Side-chain replacements in a minibinder designed against a Toprim domain-containing protein

The binder covered a surface of a Toprim domain-containing protein from Candidatus Thermoplasmatota where helices met several loops. Exposed tryptophan, leucine and tyrosine side chains lay there among charged and polar groups. None of the binders was made or assayed, and all structures and binding outcomes were computed.

Target sequence: MERQELLEALGKGLREVDAVVVEGARDEEALRSLFPWVNVVRLNTGRDMVSLAEELSSLYARILVLTDFDRKGRILGRRLSHLLRSMGVAVDDALRREFASLGLVHVEELPAVIERITTQ

Starting binder, 94 residues: STAEIERLGREASSPTQAAFFREVLDYALRIQAILREQGDLEGGRALKEEAQRALLRSSEAEKDPKTKAYKKRQIHAFARAVRREQIAEAERQA

Structure prediction before any mutation:
């Protein structure tokens, strides 16, 4: 698969969400290095998750929860997704699965994973 | 495009809702100018974040349920409108 084709496919999905929630600053940097226009929110800011979900529901109608794909990140993402849905937010599980299909484990690794699995 | 914000403005059913519509539209147009006229993605993001804080504060303080719901709809429309402008500008710079 060509790099540009993959970036266009991921970008198409990202255009359909109002915000992307990642765990930390390195995840945000990685995502914005590929998609500088993406609206990123960090989960790891010391805020209570319920309070963060309430704010997100007030600001955005459709969200991608893009926490890491290891056991901890999957648990964290499921918890946030359930809160957001209970508050009326559309959570894009299909797009999360699309990122998982790349063999991505830590979101901060996304640029390196894309380089590894694609050709120029 | 601010079309969704403007459509909601036509649905405003009180002076408070109409004033909120005008505040939202003003922020959106200022961000659009920063993006389209200056090509400044970071400046657009900074003003968007400032706007979201102000608009969220107004919504959280709102005691009338109908007006609070109206404000939430406008805040969602604002986020979509700004996102589309950010995407359009990023594509022009690419």
């Amino acid at each position: 698969m060509e790099r540009q084709e993959l970036l266009e496919a991921l970008g198409k999905g990202l255009r359909e969400v109002d915000a992307v929630v990642v765990e930390g600053a390195r995840d945000e940097e990685a995502l914005r290095s590929l998609f500088p226009w993406v609206n990123v929110v960090r989960l790891n800011t010391g805020r209570d998750m319920v309070s963060l979900a309430e704010e997100l529901s007030s600001l955005y109608a459709r969200i991608l929860v893009l926490t890491d794909f290891d056991r901890k990140g999957r648990i964290l993402g499921r918890r946030l997704s359930h809160l957001l849905r209970s508050m009326g937010v559309a959570v894009d599980d299909a797009l999360r699965r699309e990122f998982a299909s790349l063999g991505l484990v830590h979101v901060e690794e996304l640029p390196a994973v894309i380089e590894r699995i694609t050709t120029q | 495009s601010t079309a969704e914000i403007e459509r909601l403005g036509r649905e405003a059913s009180s002076p408070t809702q109409a004033a909120f519509f005008r505040e939202v539209l003003d922020y959106a147009l200022r961000i659009q100018a920063i993006l389209r006229e200056q090509g400044d993605l970071e400046g657009g993001r900074a003003l968007k974040e400032e706007a979201q804080r102000a608009l969220l504060r107004s919504s959280e303080a709102e005691k009338d349920p109908k007006t609070k719901a109206y404000k939430k709809r406008q805040i969602h429309a604002f986020a979509r409108a700004v996102r589309r402008e950010q995407i359009a500008e990023a594509e022009r710079q690419a």

The binder initially engaged the target through its third and fourth helices. Binder Q52, L56, I75, H76 and A79 gathered around target L59 and Y60, while binder I87 and A90 rested on target W37. Binder R83 and E91 formed salt bridges with target D18 and R15, respectively. All replacements below were made in the binder, each trial building on the running best, which at first was the starting design.

Trial 1 introduced L56I, Q86L and I87V, and predicted affinity decreased sharply relative to the running best. Binder L56 had lain against target E55 and L59, I87 against target R15 and W37, and Q86 had only grazed target W37. The variant could not be placed reliably on the target. Branching near the backbone at position 56, or shortening at 87, may have spoiled the fit, but the effects were not separated.

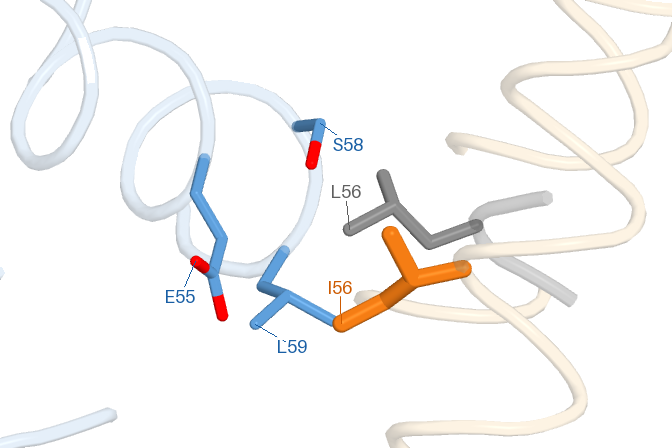
L56I near target E55, S58 and L59, with the old side chain in gray, the new one in orange and target residues in blue. These views use one predicted model apiece and draw its polar contacts as dashes; only those that persist from model to model count as bonds in the text.

Given K72A, I87V and E91Q in trial 2, the variant was expected to fall far short of the running best in binding. Binder V87 still met target R15 and W37, but neutral Q91 gave up the salt bridge to R15, and A72 lost a faint contact with target S57 and S58. Binder R83 also lost its hydrogen bond to target V17 and its packing on V17 and D18. These losses plausibly outweighed a new hydrogen bond from binder Q86 to target N39.

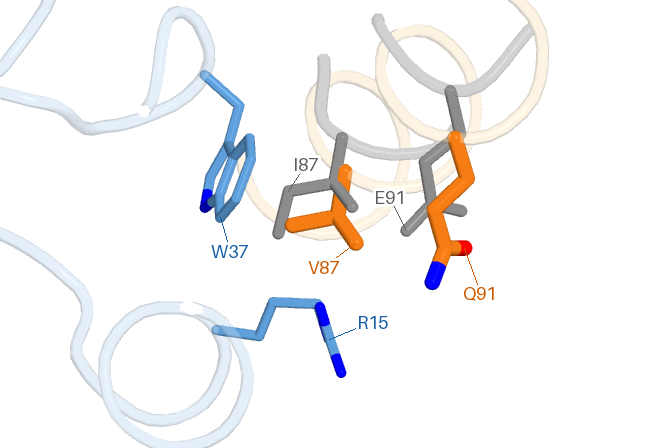
I87V and E91Q beside target R15 and W37.

In the presence of Y27F, E60R and I87W in trial 3, predicted binding appeared enhanced. Binder position 60, previously without a stable contact, now formed salt bridges with target E54 and E55, despite the nearby positive charge of target R47. Binder W87 kept the contacts with target R15 and W37, binder Q86 settled against W37, and position 27 remained out of steady contact. Turning an acid into a base opposite two glutamates was the likeliest benefit, though it was not tested alone. All three replacements were carried forward.

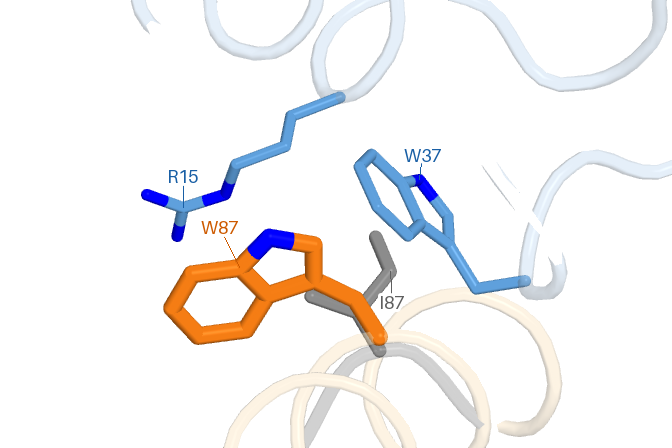
I87W beside target R15 and W37.

Trial 4 combined L56N, K72G and R83F, and modelled affinity fell far below that of the running best. No dependable complex was obtained. Phenylalanine could not reproduce binder R83's salt bridge to target D18 or its hydrogen bonds to the backbone of target R15 and V17. Asparagine also put a polar group where binder L56 had covered target L59, and glycine at the peripheral position 72 may have weakened the fourth helix.

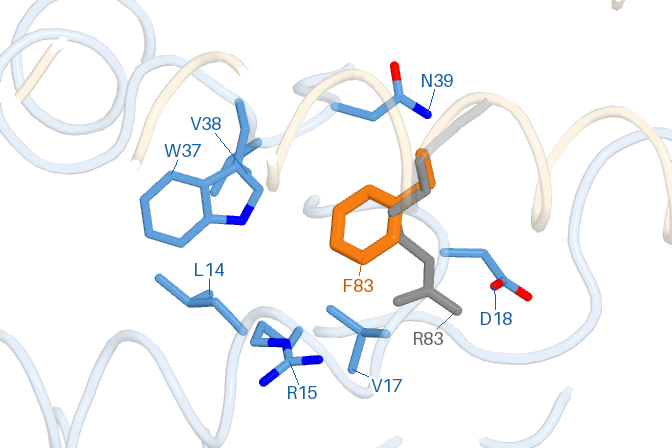
R83F laid onto the earlier design's pose, near target R15, V17, D18 and W37.

With L41I, R45W and I75F, the variant in trial 5 was expected to bind much less well than the running best. Binder R45 had rested against target R32, despite their like charges, and donated a hydrogen bond to the backbone of target P36. Binder L41 had brushed P36, and I75 had contacted target L59. The binding arrangement became uncertain, perhaps because the larger aromatic side chains did not fit.

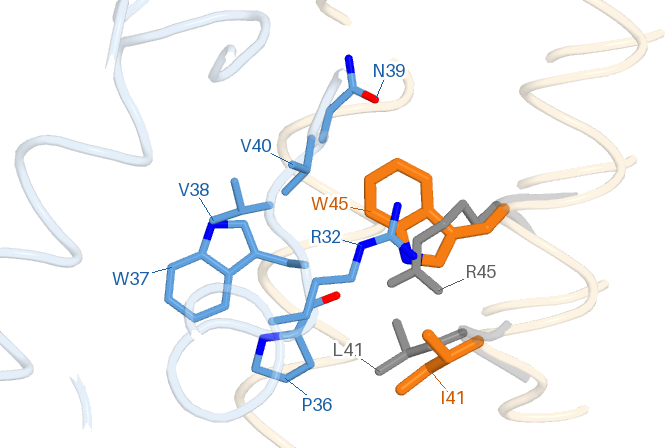
R45W and L41I laid onto the earlier design's pose, near target R32, P36 and W37.

With Q52M, R60N and R80Y in trial 6, predicted binding appeared greatly diminished, and no credible pose emerged. Methionine lacked the amide with which binder Q52 had hydrogen-bonded to target Y60 while lying against L59. Asparagine removed the charge that paired with target E54 and E55. Binder R80 had made only marginal contact with target D18 and A61. Any of these changes could have contributed.

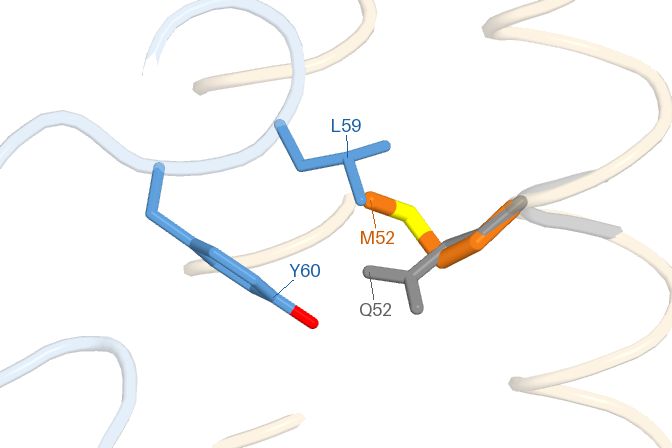
Q52M laid onto the earlier design's pose, beside target L59 and Y60.

Trial 7 made the single replacement K48H, and computed affinity dropped steeply relative to the running best. Binder K48 had donated a hydrogen bond to target N39, whereas the histidine variant had no well-defined placement. A shorter, rigid ring may have fitted poorly in a space that accommodated a flexible chain.

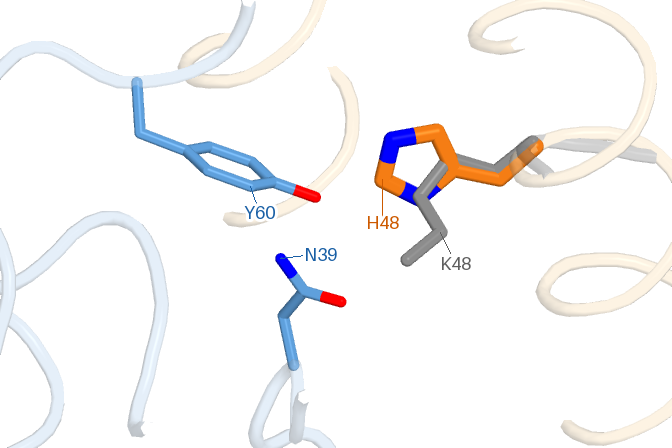
K48H laid onto the earlier design's pose, near target N39 and Y60.

Given R45N, K48R and Q52K in trial 8, binding was expected to be far weaker than for the running best. These third-helix positions had supplied hydrogen bonds to the target P36 backbone, N39 and Y60, respectively. The variant yielded no trustworthy pose. Asparagine may have been too short at 45, and the new basic groups may have been poorly accommodated near target Y60.

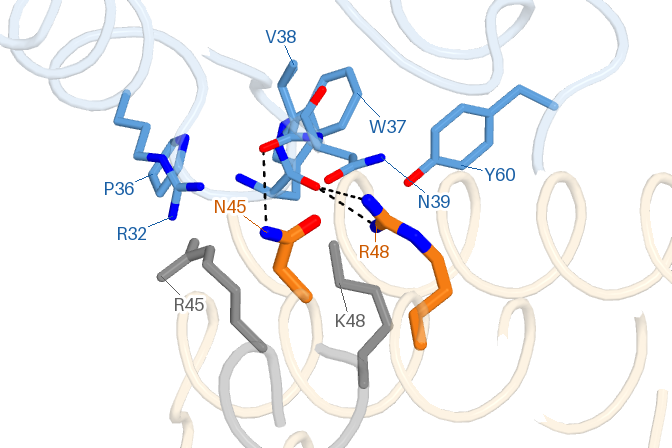
R45N and K48R near target R32, P36, N39 and Y60.

In the presence of K48M alone in trial 9, modelled binding appeared stronger. Binder M48 packed against target N39 in place of the lysine's hydrogen bond, which was therefore dispensable. Together with the histidine and arginine variants, this suggested that the site suited a slender, flexible, uncharged chain, possibly because it avoided partly burying a charge. K48M joined the running best.

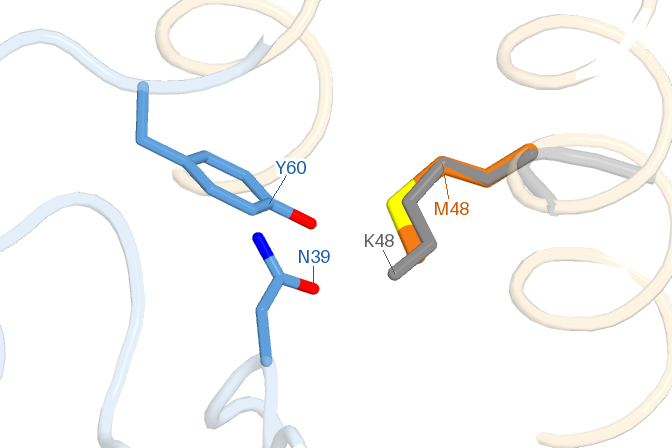
K48M near target N39 and Y60.

Trial 10 introduced L41V, H76L and Q86I, and predicted affinity decreased greatly relative to the running best. Binder H76 had contacted target L59, Y60 and A61 and hydrogen-bonded to the backbone of target S57, a bond that leucine's side chain could not make. Binder L41 and Q86 had rested on target P36 and W37, respectively. The complex was no longer placed with confidence, so no particular loss could be singled out.

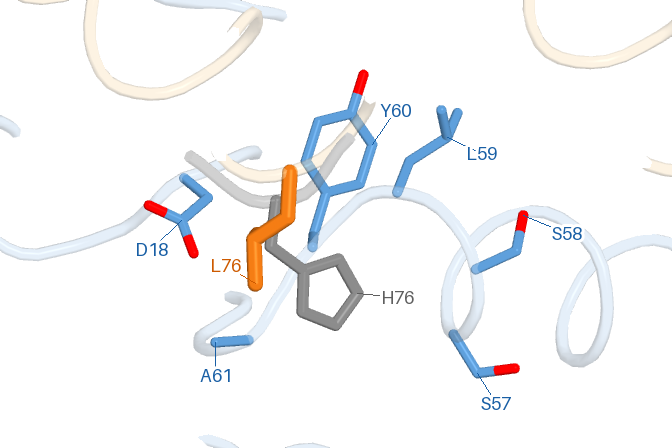
H76L beside target S57, L59, Y60 and A61.

Given S59K, R83N and W87I in trial 11, the variant was expected to surpass the running best in binding. Binder K59 reached target S58, packing against it and forming a hydrogen bond where serine had made no lasting contact. Binder N83 kept only the hydrogen bond to the target V17 backbone, giving up arginine's other contacts, including the salt bridge to D18. The restored binder I87 still met target R15 and W37. Binder Q86 gained a hydrogen bond to target N39, and binder E91 a salt bridge to target R15. The gain could not be assigned to one replacement, and all three were retained.

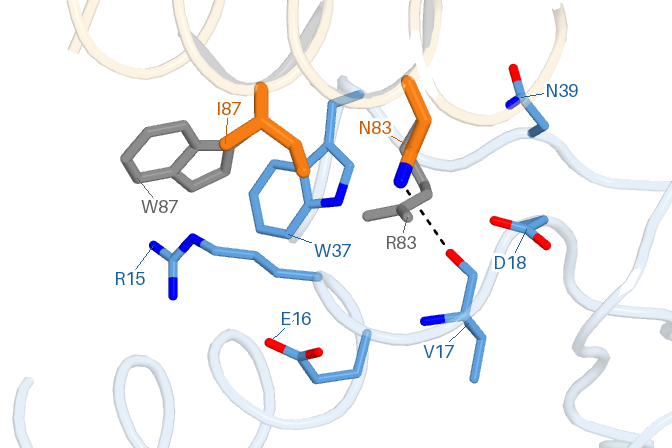
R83N and W87I near target R15, V17, D18 and W37.

With R60I, H76V and N83W in trial 12, computed binding appeared severely diminished, and the variant found no reliable pose. Each replacement exchanged a polar contact for a largely nonpolar side chain. Binder R60 had paired with target E54 and E55, while binder H76 and N83 had bonded to the backbone of target S57 and V17. Removing these anchors together probably accounted for the decline.

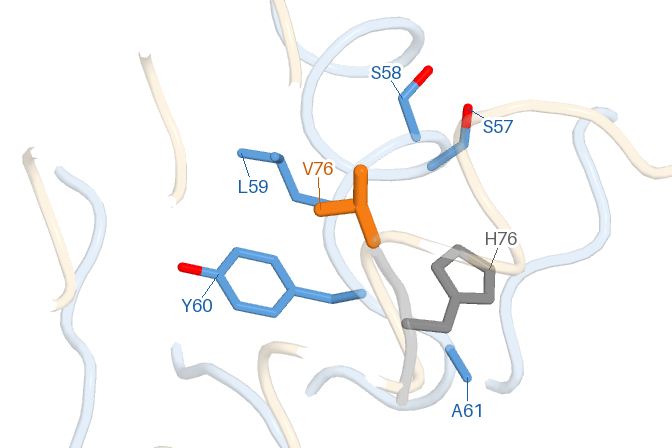
H76V laid onto the earlier design's pose, beside target S57, L59, Y60 and A61.

Trial 13 combined Q52V, A90W and E91Q, and predicted affinity was far lower than that of the running best. Binder W90 contacted target P36 as well as W37. However, binder V52, though still against target L59, lost the hydrogen bond to Y60, and binder Q91 disengaged from target R15. Binder R45 also lost its contacts with target R32 and P36, and binder M48 left target N39. The bulky tryptophan may have displaced the third helix.

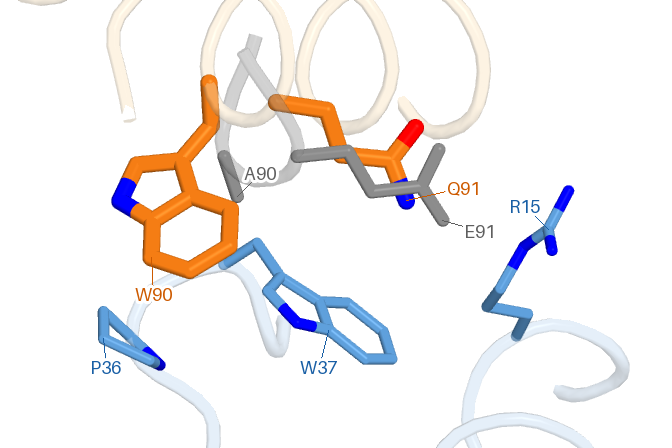
A90W and E91Q near target R15, P36 and W37.

Given Q86Y in trial 14, the variant was expected to roughly equal the running best in binding. Tyrosine stayed against target W37 but lacked glutamine's hydrogen bond to target N39. Binder M48 also lost contact with N39, and the hydrogen bond from binder N83 moved from the backbone of target V17 to that of D18. The aromatic ring offered no evident net advantage and was not kept.

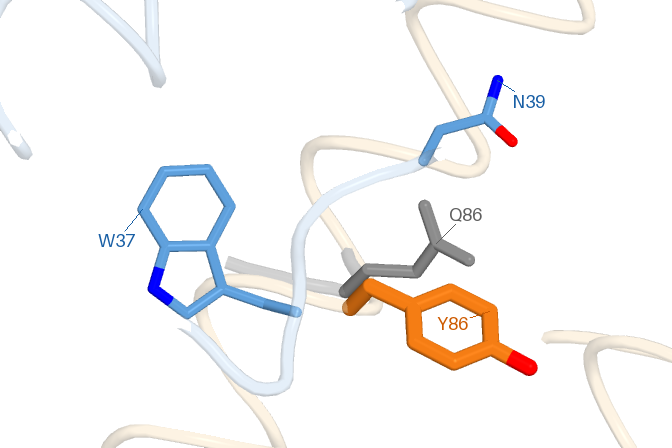
Q86Y beside target W37 and N39.

In the presence of Q86S in trial 15, predicted binding appeared essentially unaffected. Serine scarcely reached target W37, and the contacts of binder positions 86 and 48 with target N39 were both lost. Position 86 thus seemed tolerant of large and small side chains, and packing on N39 did not by itself explain the earlier benefit of methionine. Q86 was retained.

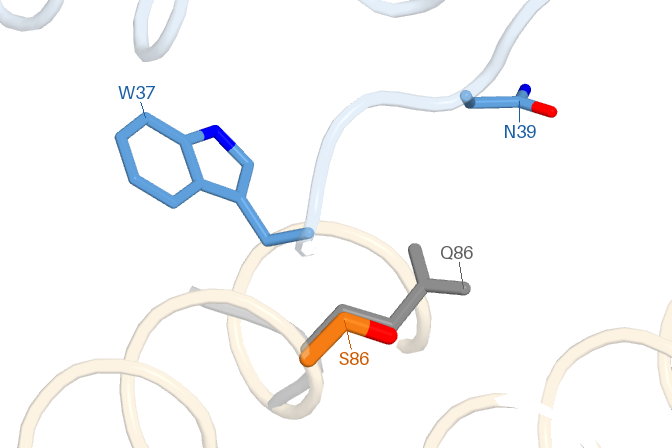
Q86S beside target W37 and N39.

Trial 16 introduced R80K, N83Y and E91K, and modelled affinity decreased sharply, with no convincing pose. In the running best, binder R80 formed a salt bridge with target D18, which lysine might not have maintained. Tyrosine put a bulky ring where binder N83 had bonded to the target V17 backbone. Lysine at 91 replaced an attraction to target R15 with a probable repulsion.

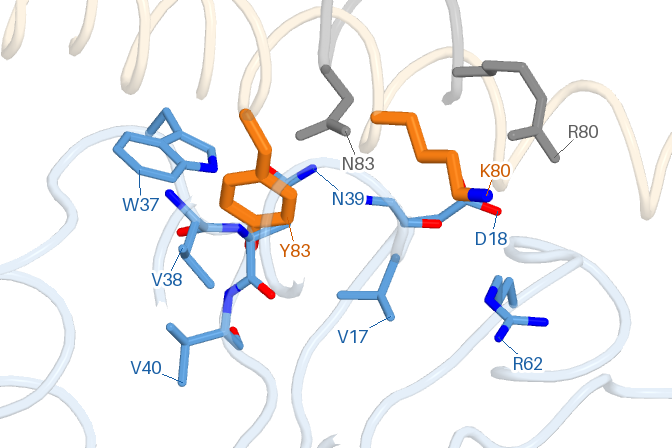
N83Y and R80K laid onto the earlier design's pose, near target V17, D18, N39 and R62.

Given L56Q, I75V and A79W in trial 17, the variant was expected to fall far short of the running best in binding. Binder L56 and I75 had both covered target L59, and the small binder A79 had sat against target Y60. The variant had no dependable placement. Added polarity, reduced packing and crowding by tryptophan could each have disrupted this nonpolar cluster.

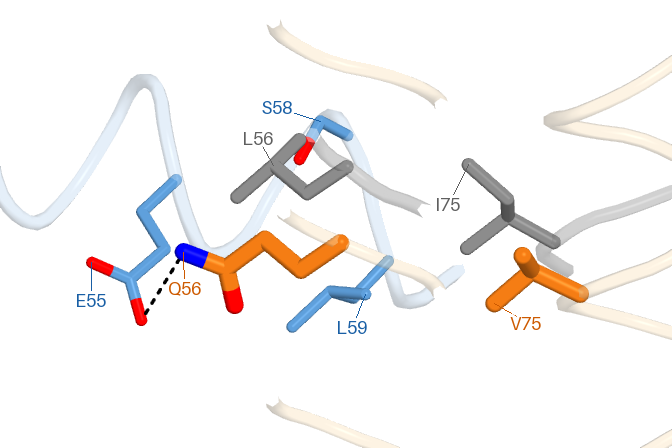
L56Q and I75V near target E55, S58 and L59.

The best design overall came from trial 11 and differed from the start by Y27F, K48M, S59K, E60R and R83N. It was predicted to bind far better than the starting design, with a confidently modelled interface.

Final binder: STAEIERLGREASSPTQAAFFREVLDFALRIQAILREQGDLEGGRALMEEAQRALLRSKRAEKDPKTKAYKKRQIHAFARAVNREQIAEAERQA

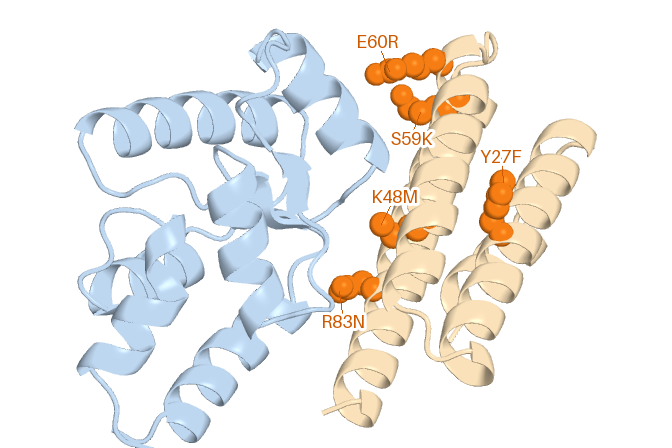
The final complex, with the target in pale blue, the binder in pale orange and side chains that differ from the start as orange spheres.

The predictions favored a binder that covered two nonpolar patches. Target L59 and Y60 were served by aliphatic side chains at binder positions 56 and 75, a small one at 79, and Q52 and H76, which combined packing with hydrogen bonding. Target W37 was served by isoleucine or tryptophan at binder 87 and alanine at 90, while position 86 accepted glutamine, tyrosine or serine. Around these patches, the favored design placed basic side chains at 60 and 80 opposite target E54, E55 and D18, an acid at 91 opposite target R15, and lysine at 59 against target S58. Binder R45 and N83 supplied hydrogen bonds to the target backbone.

The clearest individual preference was at binder position 48, where the predictions favored methionine over lysine and strongly disfavored histidine. They also argued against aromatic rings at 45, 75, 79, 83 and 90, polar side chains at 56, replacement of Q52 or H76, and loss of the charge at 60 or 91. Those changes were examined only in combination, so each remained a caution rather than an isolated effect.